The target is an alcohol dehydrogenase-like N-terminal domain-containing protein from sordariomyceta, and the binder is a 94-residue miniprotein.

Target sequence: MSTQRNHDGLVLVGARVPYEVRKFPTVSPTGDEIRVNVKWTASTPLDLHQADGGLLVEYPMRTGSTGAGIVVEVGPDVKHFKIGDRVFGFAHQKPEWKTHQEYATAPEWVFGKVR

Starting design: GADVVEAFGDYSDDFDGGDDFYVISFMFIDDDGDVSFLNLFVARADDDTYDVFVSYLNANTGDVRSFALPEEVTRDELRSLRDDPFELYLIFTQ

This is the structural model for those sequences.
Amino acid sequence: MSTQRNHDGLVLVGARVPYEVRKFPTVSPTGDEIRVNVKWTASTPLDLHQADGGLLVEYPMRTGSTGAGIVVEVGPDVKHFKIGDRVFGFAHQKPEWKTHQEYATAPEWVFGKVR
Amino acid sequence: GADVVEAFGDYSDDFDGGDDFYVISFMFIDDDGDVSFLNLFVARADDDTYDVFVSYLNANTGDVRSFALPEEVTRDELRSLRDDPFELYLIFTQ
Repeated sequence: MSTQRNHDGLVLVGARVPYEVRKFPTVSPTGDEIRVNVKWTASTPLDLHQADGGLLVEYPMRTGSTGAGIVVEVGPDVKHFKIGDRVFGFAHQKPEWKTHQEYATAPEWVFGKVR
Repeated sequence: GADVVEAFGDYSDDFDGGDDFYVISFMFIDDDGDVSFLNLFVARADDDTYDVFVSYLNANTGDVRSFALPEEVTRDELRSLRDDPFELYLIFTQ
């Protein structure tokens, strides 16, 4: 299964405008990264301020700073998670980490384990 | 010091078990006008206890720090964190 996959994600293209749905590559984790099938996200004060144009925005941008889901792939240096683990986390720094998309890929330190 | 200016909680209805996961998020503004965000990611561990993962973002510097609370918390302890998150905020800002 080495076919490049894409998934849906939300994009803000400007302040106070509707979100757009776009396709993004489903990134394979390397190093200490895990890939999470995102099942839930929260609307946080940060998310609301980004939609309103207040702070921490660089349009166009992928969105979603918080989320929870199931680990579906792990990179070779991952130490704390395995496929099938339920996780939650804060995904701020890079577009592929964001949680308003079907799959988020980020270093394992971004996440905590759900029991 | 700093004050909480916005706070809310949310729940996952789509994650196995329904109400087993939620987030409590706080926005702080300090005396210098710097903005930061503190998030408590909460997952039920047992009938009366919860695991908590804490994240902090300084919106002015972009600094992100996080850690899991070392022990499960009771519902009363979780409510105390929700009602007064200032001690956690100080961990990240001291």

The starting design lays five strands against the target. Binder Phe21, Phe41 and Phe53 gather around target Phe88, while binder Phe37 rests on target Pro45, Leu46 and Leu55. From a loop, binder Phe15 reaches target Gly69 and Arg86, and binder Glu6 hydrogen-bonds to target His49.

All structures and binding outcomes here are computer predictions, not measurements. Each candidate makes substitutions in the best binder so far, called the reference, and is compared with it.

Do p.Tyr11Gly, p.Phe21Met and p.Phe37Leu disrupt the binder's association with the target?

Result: Yes, predicted association is disrupted. Binder Tyr11 only grazes target Trp40 in the reference, but Phe21 lies against target Trp40, Ala68 and Phe88, and Phe37 covers the target's Pro45 patch. The candidate has no reliable pose. Losing three aromatic rings may cost too much packing, though no single loss can be blamed.

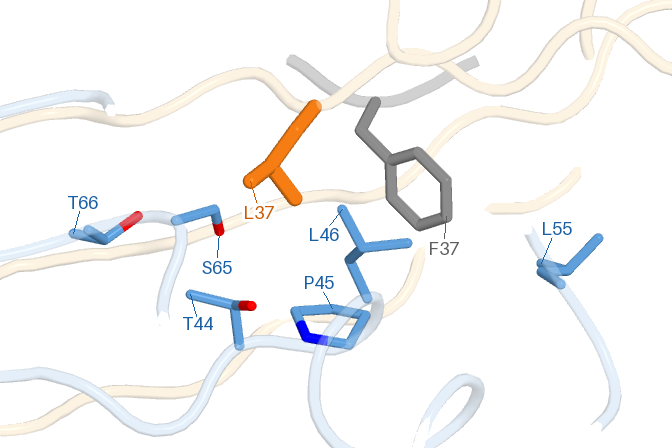
Binder p.Phe37Leu beside target Pro45, Leu46 and Leu55, with the old side chain gray, the new one orange and target residues blue. Each close-up shows one of several predicted models, with close polar atoms joined by dashes; the text counts only contacts that most of the models share.

What is the verdict on p.Phe21Leu with p.Ala68Tyr?

Result: Beneficial, as predicted, and this becomes the reference. On the second strand, binder Leu21 keeps target Phe88 and trades target Trp40 and Ala68 for Val114. On the fifth, Tyr68 reaches where alanine did not, lying against target Gly112 and hydrogen-bonding to the backbone of target Lys113. Binder Asp16 also gains a salt bridge to target Arg86. The tyrosine's reach is a plausible explanation, but it is not tested alone.

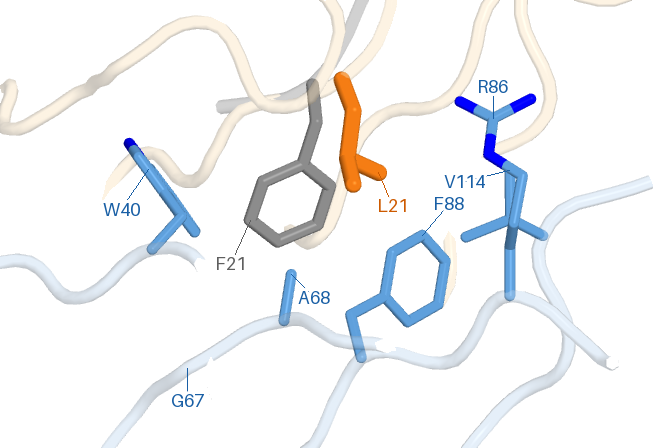
Binder p.Phe21Leu among target Trp40, Ala68, Phe88 and Val114.

If we swap in p.Asp16Glu, p.Phe37Ile, p.Asp51Lys and p.Phe53Val, does the binder hold on any differently?

Result: Yes, it is predicted to lose hold badly, and no dependable pose emerges. Lysine at binder position 51 puts a positive charge where aspartate paired with target Arg115. Valine is probably too short to span target Phe88, Phe111 and Gly112 as Phe53 does. The Phe37 ring and Asp16's salt bridge are altered too, so the cause stays open.

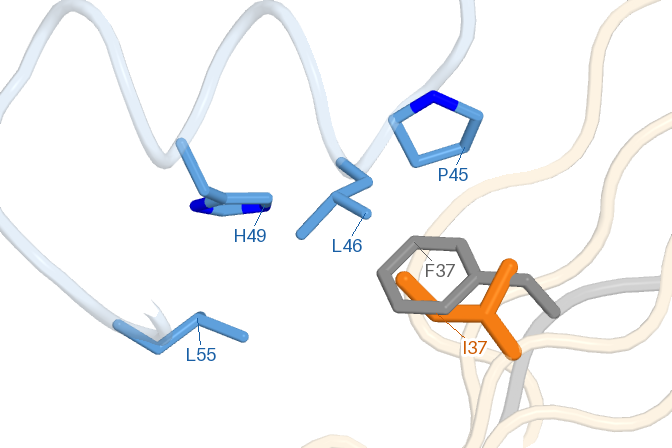
Binder p.Phe37Ile near target Pro45, Leu46, His49 and Leu55.

How does predicted affinity change with p.Phe15Asp, p.Asp51Phe and p.Phe53Ile?

Result: Predicted affinity falls steeply, and the model cannot place the binder with confidence. In the reference, binder Phe15 covers target Lys39, Ala68, Gly69, Ile70 and Arg86, a surface that a small charged aspartate is unlikely to fill. The salt bridge to target Arg115 and the ring at binder position 53 are again removed together.

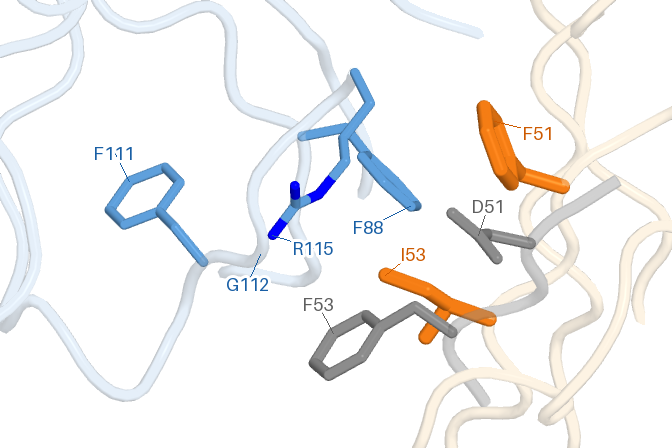
Binder p.Phe53Ile and p.Asp51Phe with target Phe88, Phe111, Gly112 and Arg115.

Weaker or stronger: the binder with p.Phe8Ser and p.Phe41Leu?

Result: Neither; predicted binding is about the same, and the reference stays. Binder Phe8 only brushes target Pro45 in this reference, so serine gives up little. Leu41 loses target Phe90 but keeps target Thr66, Phe88 and Gly89, suggesting that this third-strand position can do without a ring.

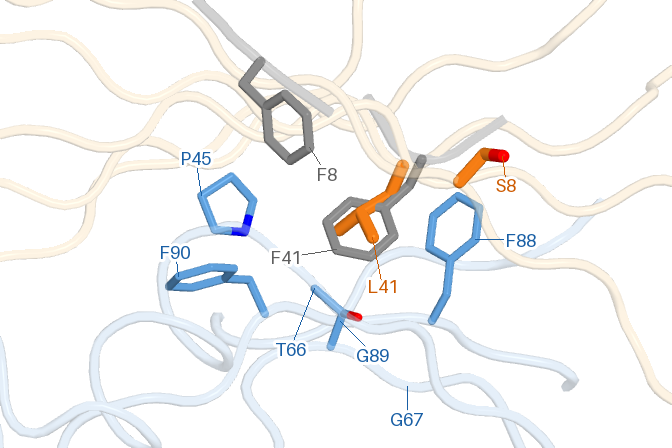
Binder p.Phe41Leu and p.Phe8Ser with target Pro45, Thr66, Phe88 and Phe90.

Do p.Tyr11Trp and p.Asp13Glu leave binding affinity intact?

Result: Yes, predicted affinity is essentially intact, and the reference is unchanged. Binder Tyr11 touches target Thr44 and Pro45, and Asp13 touches target Trp40. Neither larger replacement keeps a lasting contact, which suggests that those contacts contribute little.

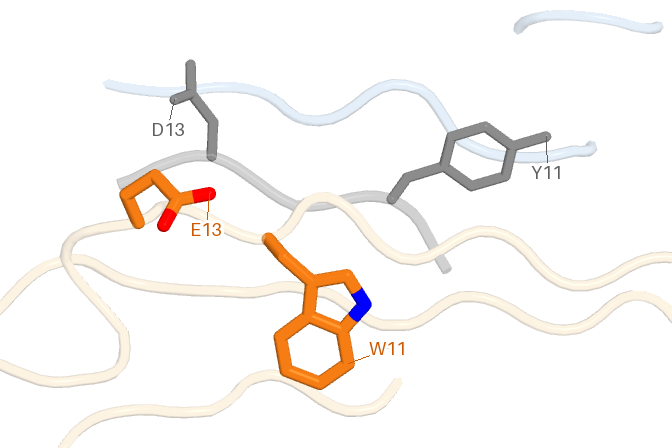
Binder p.Tyr11Trp and p.Asp13Glu, with the old binder laid onto the new pose and no target residue close enough to draw.

Do p.Asp10Glu, p.Asp16Glu, p.Phe41Leu and p.Val42Ile disrupt association with the target?

Result: No, predicted association is promoted, and all four enter the reference. One carbon longer than aspartate, binder Glu10 reaches target Ala42 and Ser43 and hydrogen-bonds to the latter's backbone. Glu16 exchanges the salt bridge to target Arg86 for packing against target Lys39 and Ile70. Leu41 stays on target Phe88 and Gly89, and Ile42, like valine, hardly touches the target. Binder Glu6 also regains its hydrogen bond to target His49. The new first-strand bonds may explain the gain.

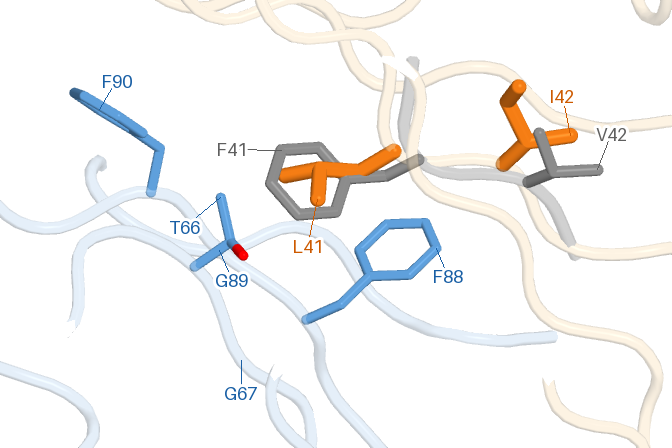
Binder p.Phe41Leu and p.Val42Ile near target Thr66, Phe88, Gly89 and Phe90.

What is the verdict on p.Phe8Ser, p.Glu10Asp and p.Leu41Ile?

Result: Detrimental in the prediction. Binder Phe8 here lies against target Thr44, Pro45 and Leu48, and serine trades that packing for a hydrogen bond to the target's Ser43 backbone. Asp10 keeps its own bond to that backbone but leans toward target Trp40. Ile41 exchanges target Gly89 for Thr66, and binder Phe53 loses target Val110. Several small packing losses may add up.

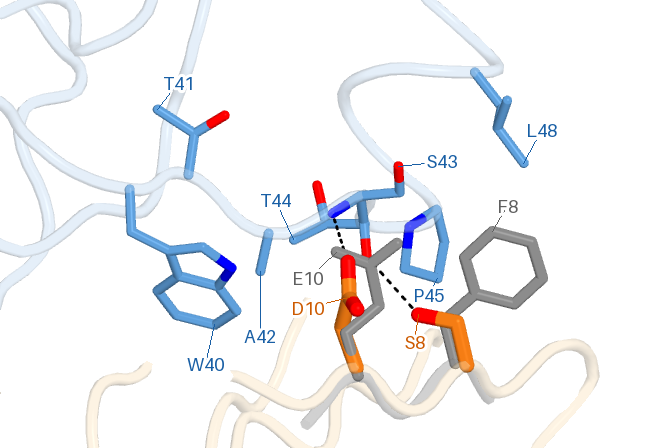
Binder p.Glu10Asp and p.Phe8Ser along target Trp40 to Pro45, with target Leu48.

With p.Val35Ile and p.Ser66Asn swapped in, does the binder hold on any differently?

Result: Yes, its modelled hold loosens. Binder Ile35 skims target Leu55 just as valine does, while Asn66 adds a hydrogen bond to the backbone of target Trp109. Elsewhere, binder Asp19 loses a salt bridge to target Arg86, Glu16 leaves target Ile70, and Glu6 stops packing against target His49. Those losses may outweigh the new bond.

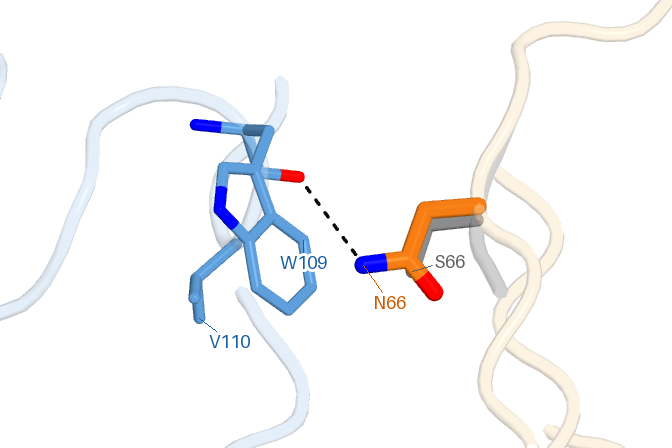
Binder p.Ser66Asn beside target Trp109 and Val110.

What happens to predicted affinity with p.Glu6Lys and p.Tyr68Phe?

Result: Predicted affinity falls sharply, leaving no trustworthy pose. The first substitution reverses the charge of the binder residue that bonds to target His49. The second removes the hydroxyl that presumably bonds to the target's Lys113 backbone. Either polar anchor, or both, could matter.

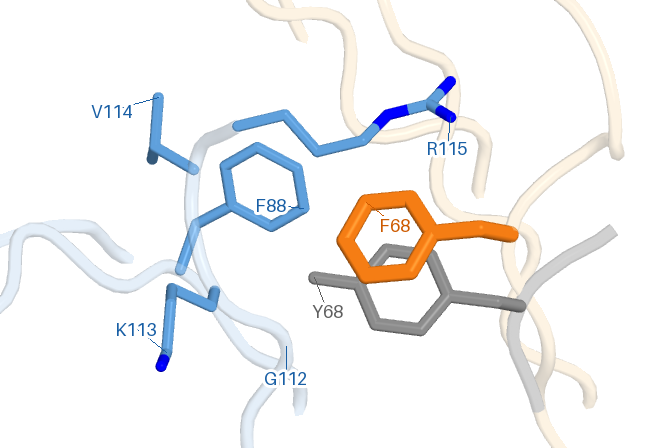
Binder p.Tyr68Phe near target Phe88, Gly112 and Lys113.

Weaker or stronger: the binder with p.Glu6Asn, p.Phe8Gly, p.Met27Arg and p.Phe53Tyr?

Result: Much weaker, by prediction, with no settled pose. Binder Glu6, Phe8 and Met27 all meet target Pro45, and Glu6 and Met27 also meet target His49, so that helix sees three partners change at once. Tyr53 adds a hydroxyl where phenylalanine sits among nonpolar target Phe88, Val110 and Phe111, possibly a further cost.

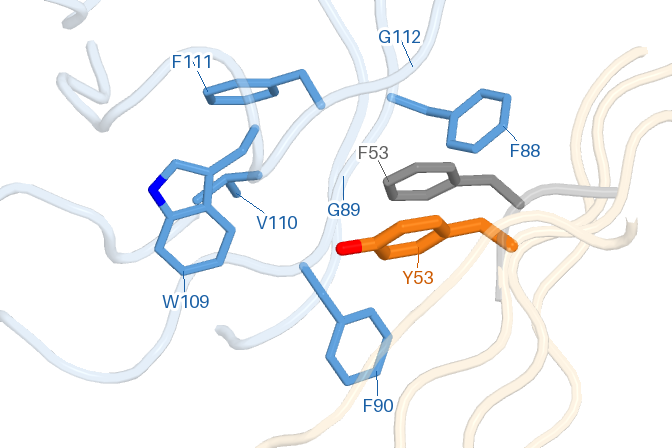
Binder p.Phe53Tyr among target Phe88, Val110, Phe111 and Gly112.

Do p.Glu16Gln and p.Val35Tyr leave affinity intact?

Result: No, predicted affinity drops a long way. Binder Tyr35 makes fuller contact with target Leu55, but Gln16 lets go of target Lys39 and Ile70, and binder Glu6 and Glu10 lose some packing. With target Lys39 and Arg86 nearby, the negative charge at position 16 may matter, although the bulky tyrosine could also be unsettling the fit.

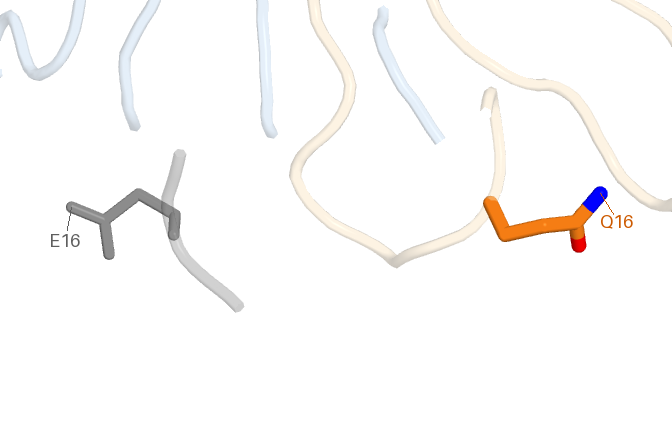
Binder p.Glu16Gln, with the old binder laid onto the new pose and no target residue near enough to draw.

Do p.Leu21His, p.Ile42Ser and p.Phe53Met disrupt association?

Result: Yes, predicted association is disrupted. Binder His21 keeps target Trp40 and picks up target Ala68, but abandons target Phe88 and Val114. Met53 retains only target Phe88, losing target Val110, Phe111 and Gly112, and Ser42 gives up a marginal contact. Thinner hydrophobic cover around target Phe88 is a likely cause.

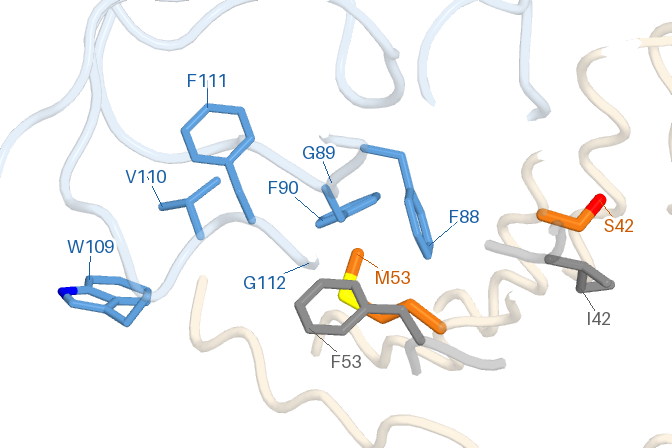
Binder p.Phe53Met and p.Ile42Ser near target Phe88 and Val110 to Gly112.

What is the verdict on p.Glu10Lys with p.Glu16Leu?

Result: Strongly detrimental to predicted binding. Binder Lys10 loses the hydrogen bond to target Ser43 and only grazes target Trp40. Leu16 leaves target Lys39 and Ile70 for glancing contact with target Arg86 and Val114, and binder Glu6 loses its bond to target His49. Removing two acids and adding a base plausibly suits this lysine- and arginine-bearing surface poorly.

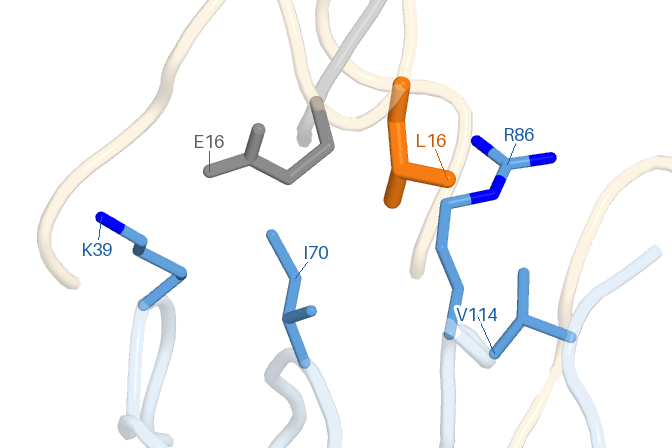
Binder p.Glu16Leu with target Lys39, Ile70, Arg86 and Val114.

If we swap in p.Asp19Gln, p.Asn39Asp and p.Asp83Glu, does the binder hold on any differently?

Result: Yes, it is predicted to hold on better, and this becomes the reference. In the loop, binder Gln19 replaces a salt bridge to target Arg86 with a hydrogen bond, and its longer chain lies against target Arg86 and Val114. Binder Asp39 stays on target Phe90 and adds a hydrogen bond to target Thr66. Position 83, in the binder's helix, makes no lasting contact either way, so the first two substitutions are the likelier contributors.

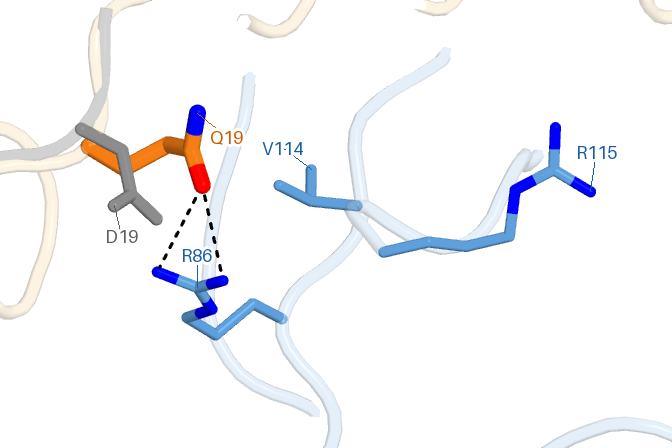
Binder p.Asp19Gln beside target Arg86, Val114 and Arg115.

How does predicted affinity respond to p.Phe8Ser and p.Glu72Pro?

Result: Predicted affinity rises, and both substitutions are carried forward. Binder Ser8 keeps target Pro45 but gives up the ring's contacts with target Ser43 and Thr44, while binder Glu6 and Glu10 gain packing on target Pro45 and Ser43, respectively. Pro72, like the glutamate before it, stays off the target, though proline may stiffen its loop. The contacts do not clearly explain the gain, and Ser8 has also appeared in a neutral and a weaker candidate.

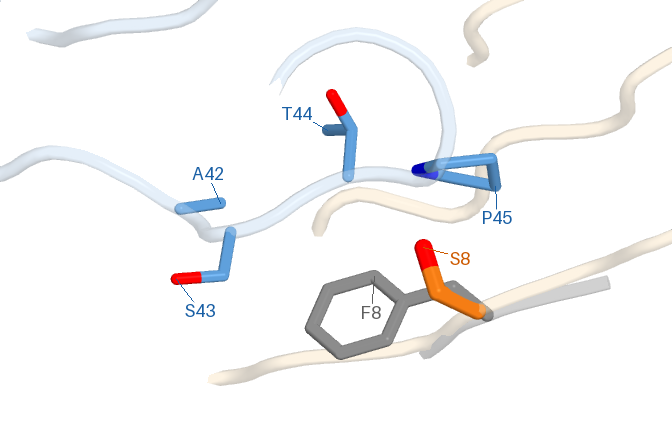
Binder p.Phe8Ser along target Ala42, Ser43, Thr44 and Pro45.

Weaker or stronger: the binder with p.Glu10Ala, p.Tyr11Arg, p.Leu21Ile and p.Leu57Phe?

Result: Far weaker in the model. Binder Ala10 cannot make glutamate's hydrogen bond to target Ser43, while Arg11 and Ile21 keep their predecessors' contacts. Phe57 keeps target His92 but trades target Phe90 for Leu46 and Leu56. Binder Gln19 also comes away from target Arg86. The lost hydrogen bonds are reasonable suspects.

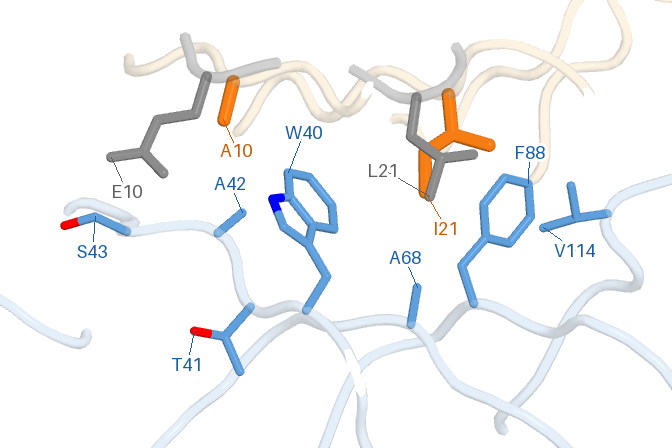
Binder p.Leu21Ile and p.Glu10Ala with target Trp40, Ala42, Ser43, Phe88 and Val114.

Do p.Phe15Thr, p.Met27Asn, p.Leu41Tyr and p.Ser55Phe leave affinity intact?

Result: No, predicted affinity drops heavily, and no convincing pose remains. Binder Thr15 and Asn27 put smaller, polar groups where Phe15 meets target Ala68 and Gly69 and Met27 meets target His49. Tyr41 and Phe55 add rings where leucine and serine already touch target Phe88 and Phe90, respectively, which may crowd the center.

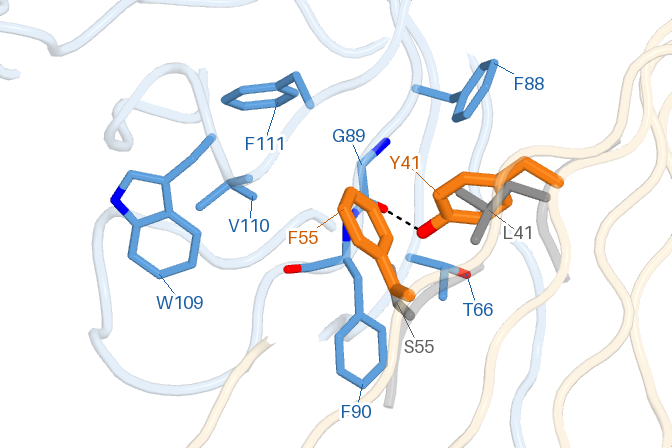
Binder p.Leu41Tyr and p.Ser55Phe near target Thr66, Phe88, Gly89 and Phe90.

The best design overall is the reference completed by p.Phe8Ser and p.Glu72Pro. It also carries p.Asp10Glu, p.Asp16Glu, p.Asp19Gln, p.Phe21Leu, p.Asn39Asp, p.Phe41Leu, p.Val42Ile, p.Ala68Tyr and p.Asp83Glu. Its interface is modelled with confidence, and its predicted binding is far better than the starting design's.

Final design: GADVVEASGEYSDDFEGGQDLYVISFMFIDDDGDVSFLDLLIARADDDTYDVFVSYLNANTGDVRSFYLPEPVTRDELRSLREDPFELYLIFTQ

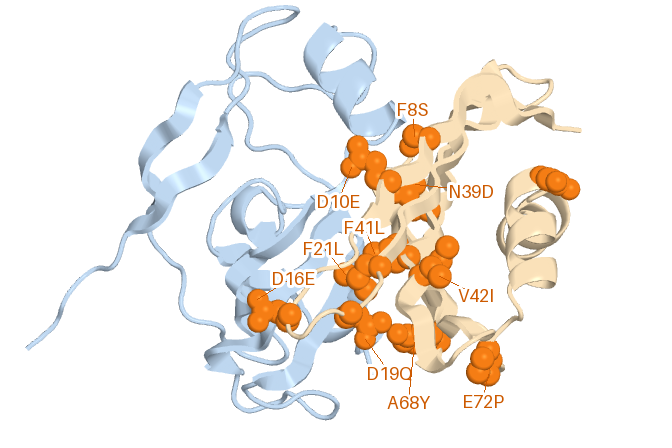
The whole final complex, target pale blue and binder pale orange, with side chains that differ from the start as orange spheres.

So what does this target want? Because substitutions always came in groups, the preferences at single positions are inferences. The predictions favor a hydrophobic center over target Phe88, with phenylalanine at binder position 53 and leucines at 21 and 41. They also favor keeping binder Phe15 over target Ala68 and Gly69, Phe37 on target Pro45, Leu46 and Leu55, and Met27 against target His49.

Around this packing, they favor polar side chains that reach a partner: binder Glu6 to target His49, Glu10 to the target's Ser43 backbone, Gln19 to target Arg86, Asp39 to target Thr66, Asp51 to target Arg115, and Tyr68 to the target's Lys113 backbone. An acid is preferred at binder position 16, near target Lys39 and Arg86, while position 8 can be small.

The predictions disfavor candidates that put lysine at binder position 6, 10 or 51, replace Phe15, Phe37 or Phe53, or add rings at positions 35, 55 or 57. An extra contact is no guarantee of a predicted gain when established ones are lost elsewhere.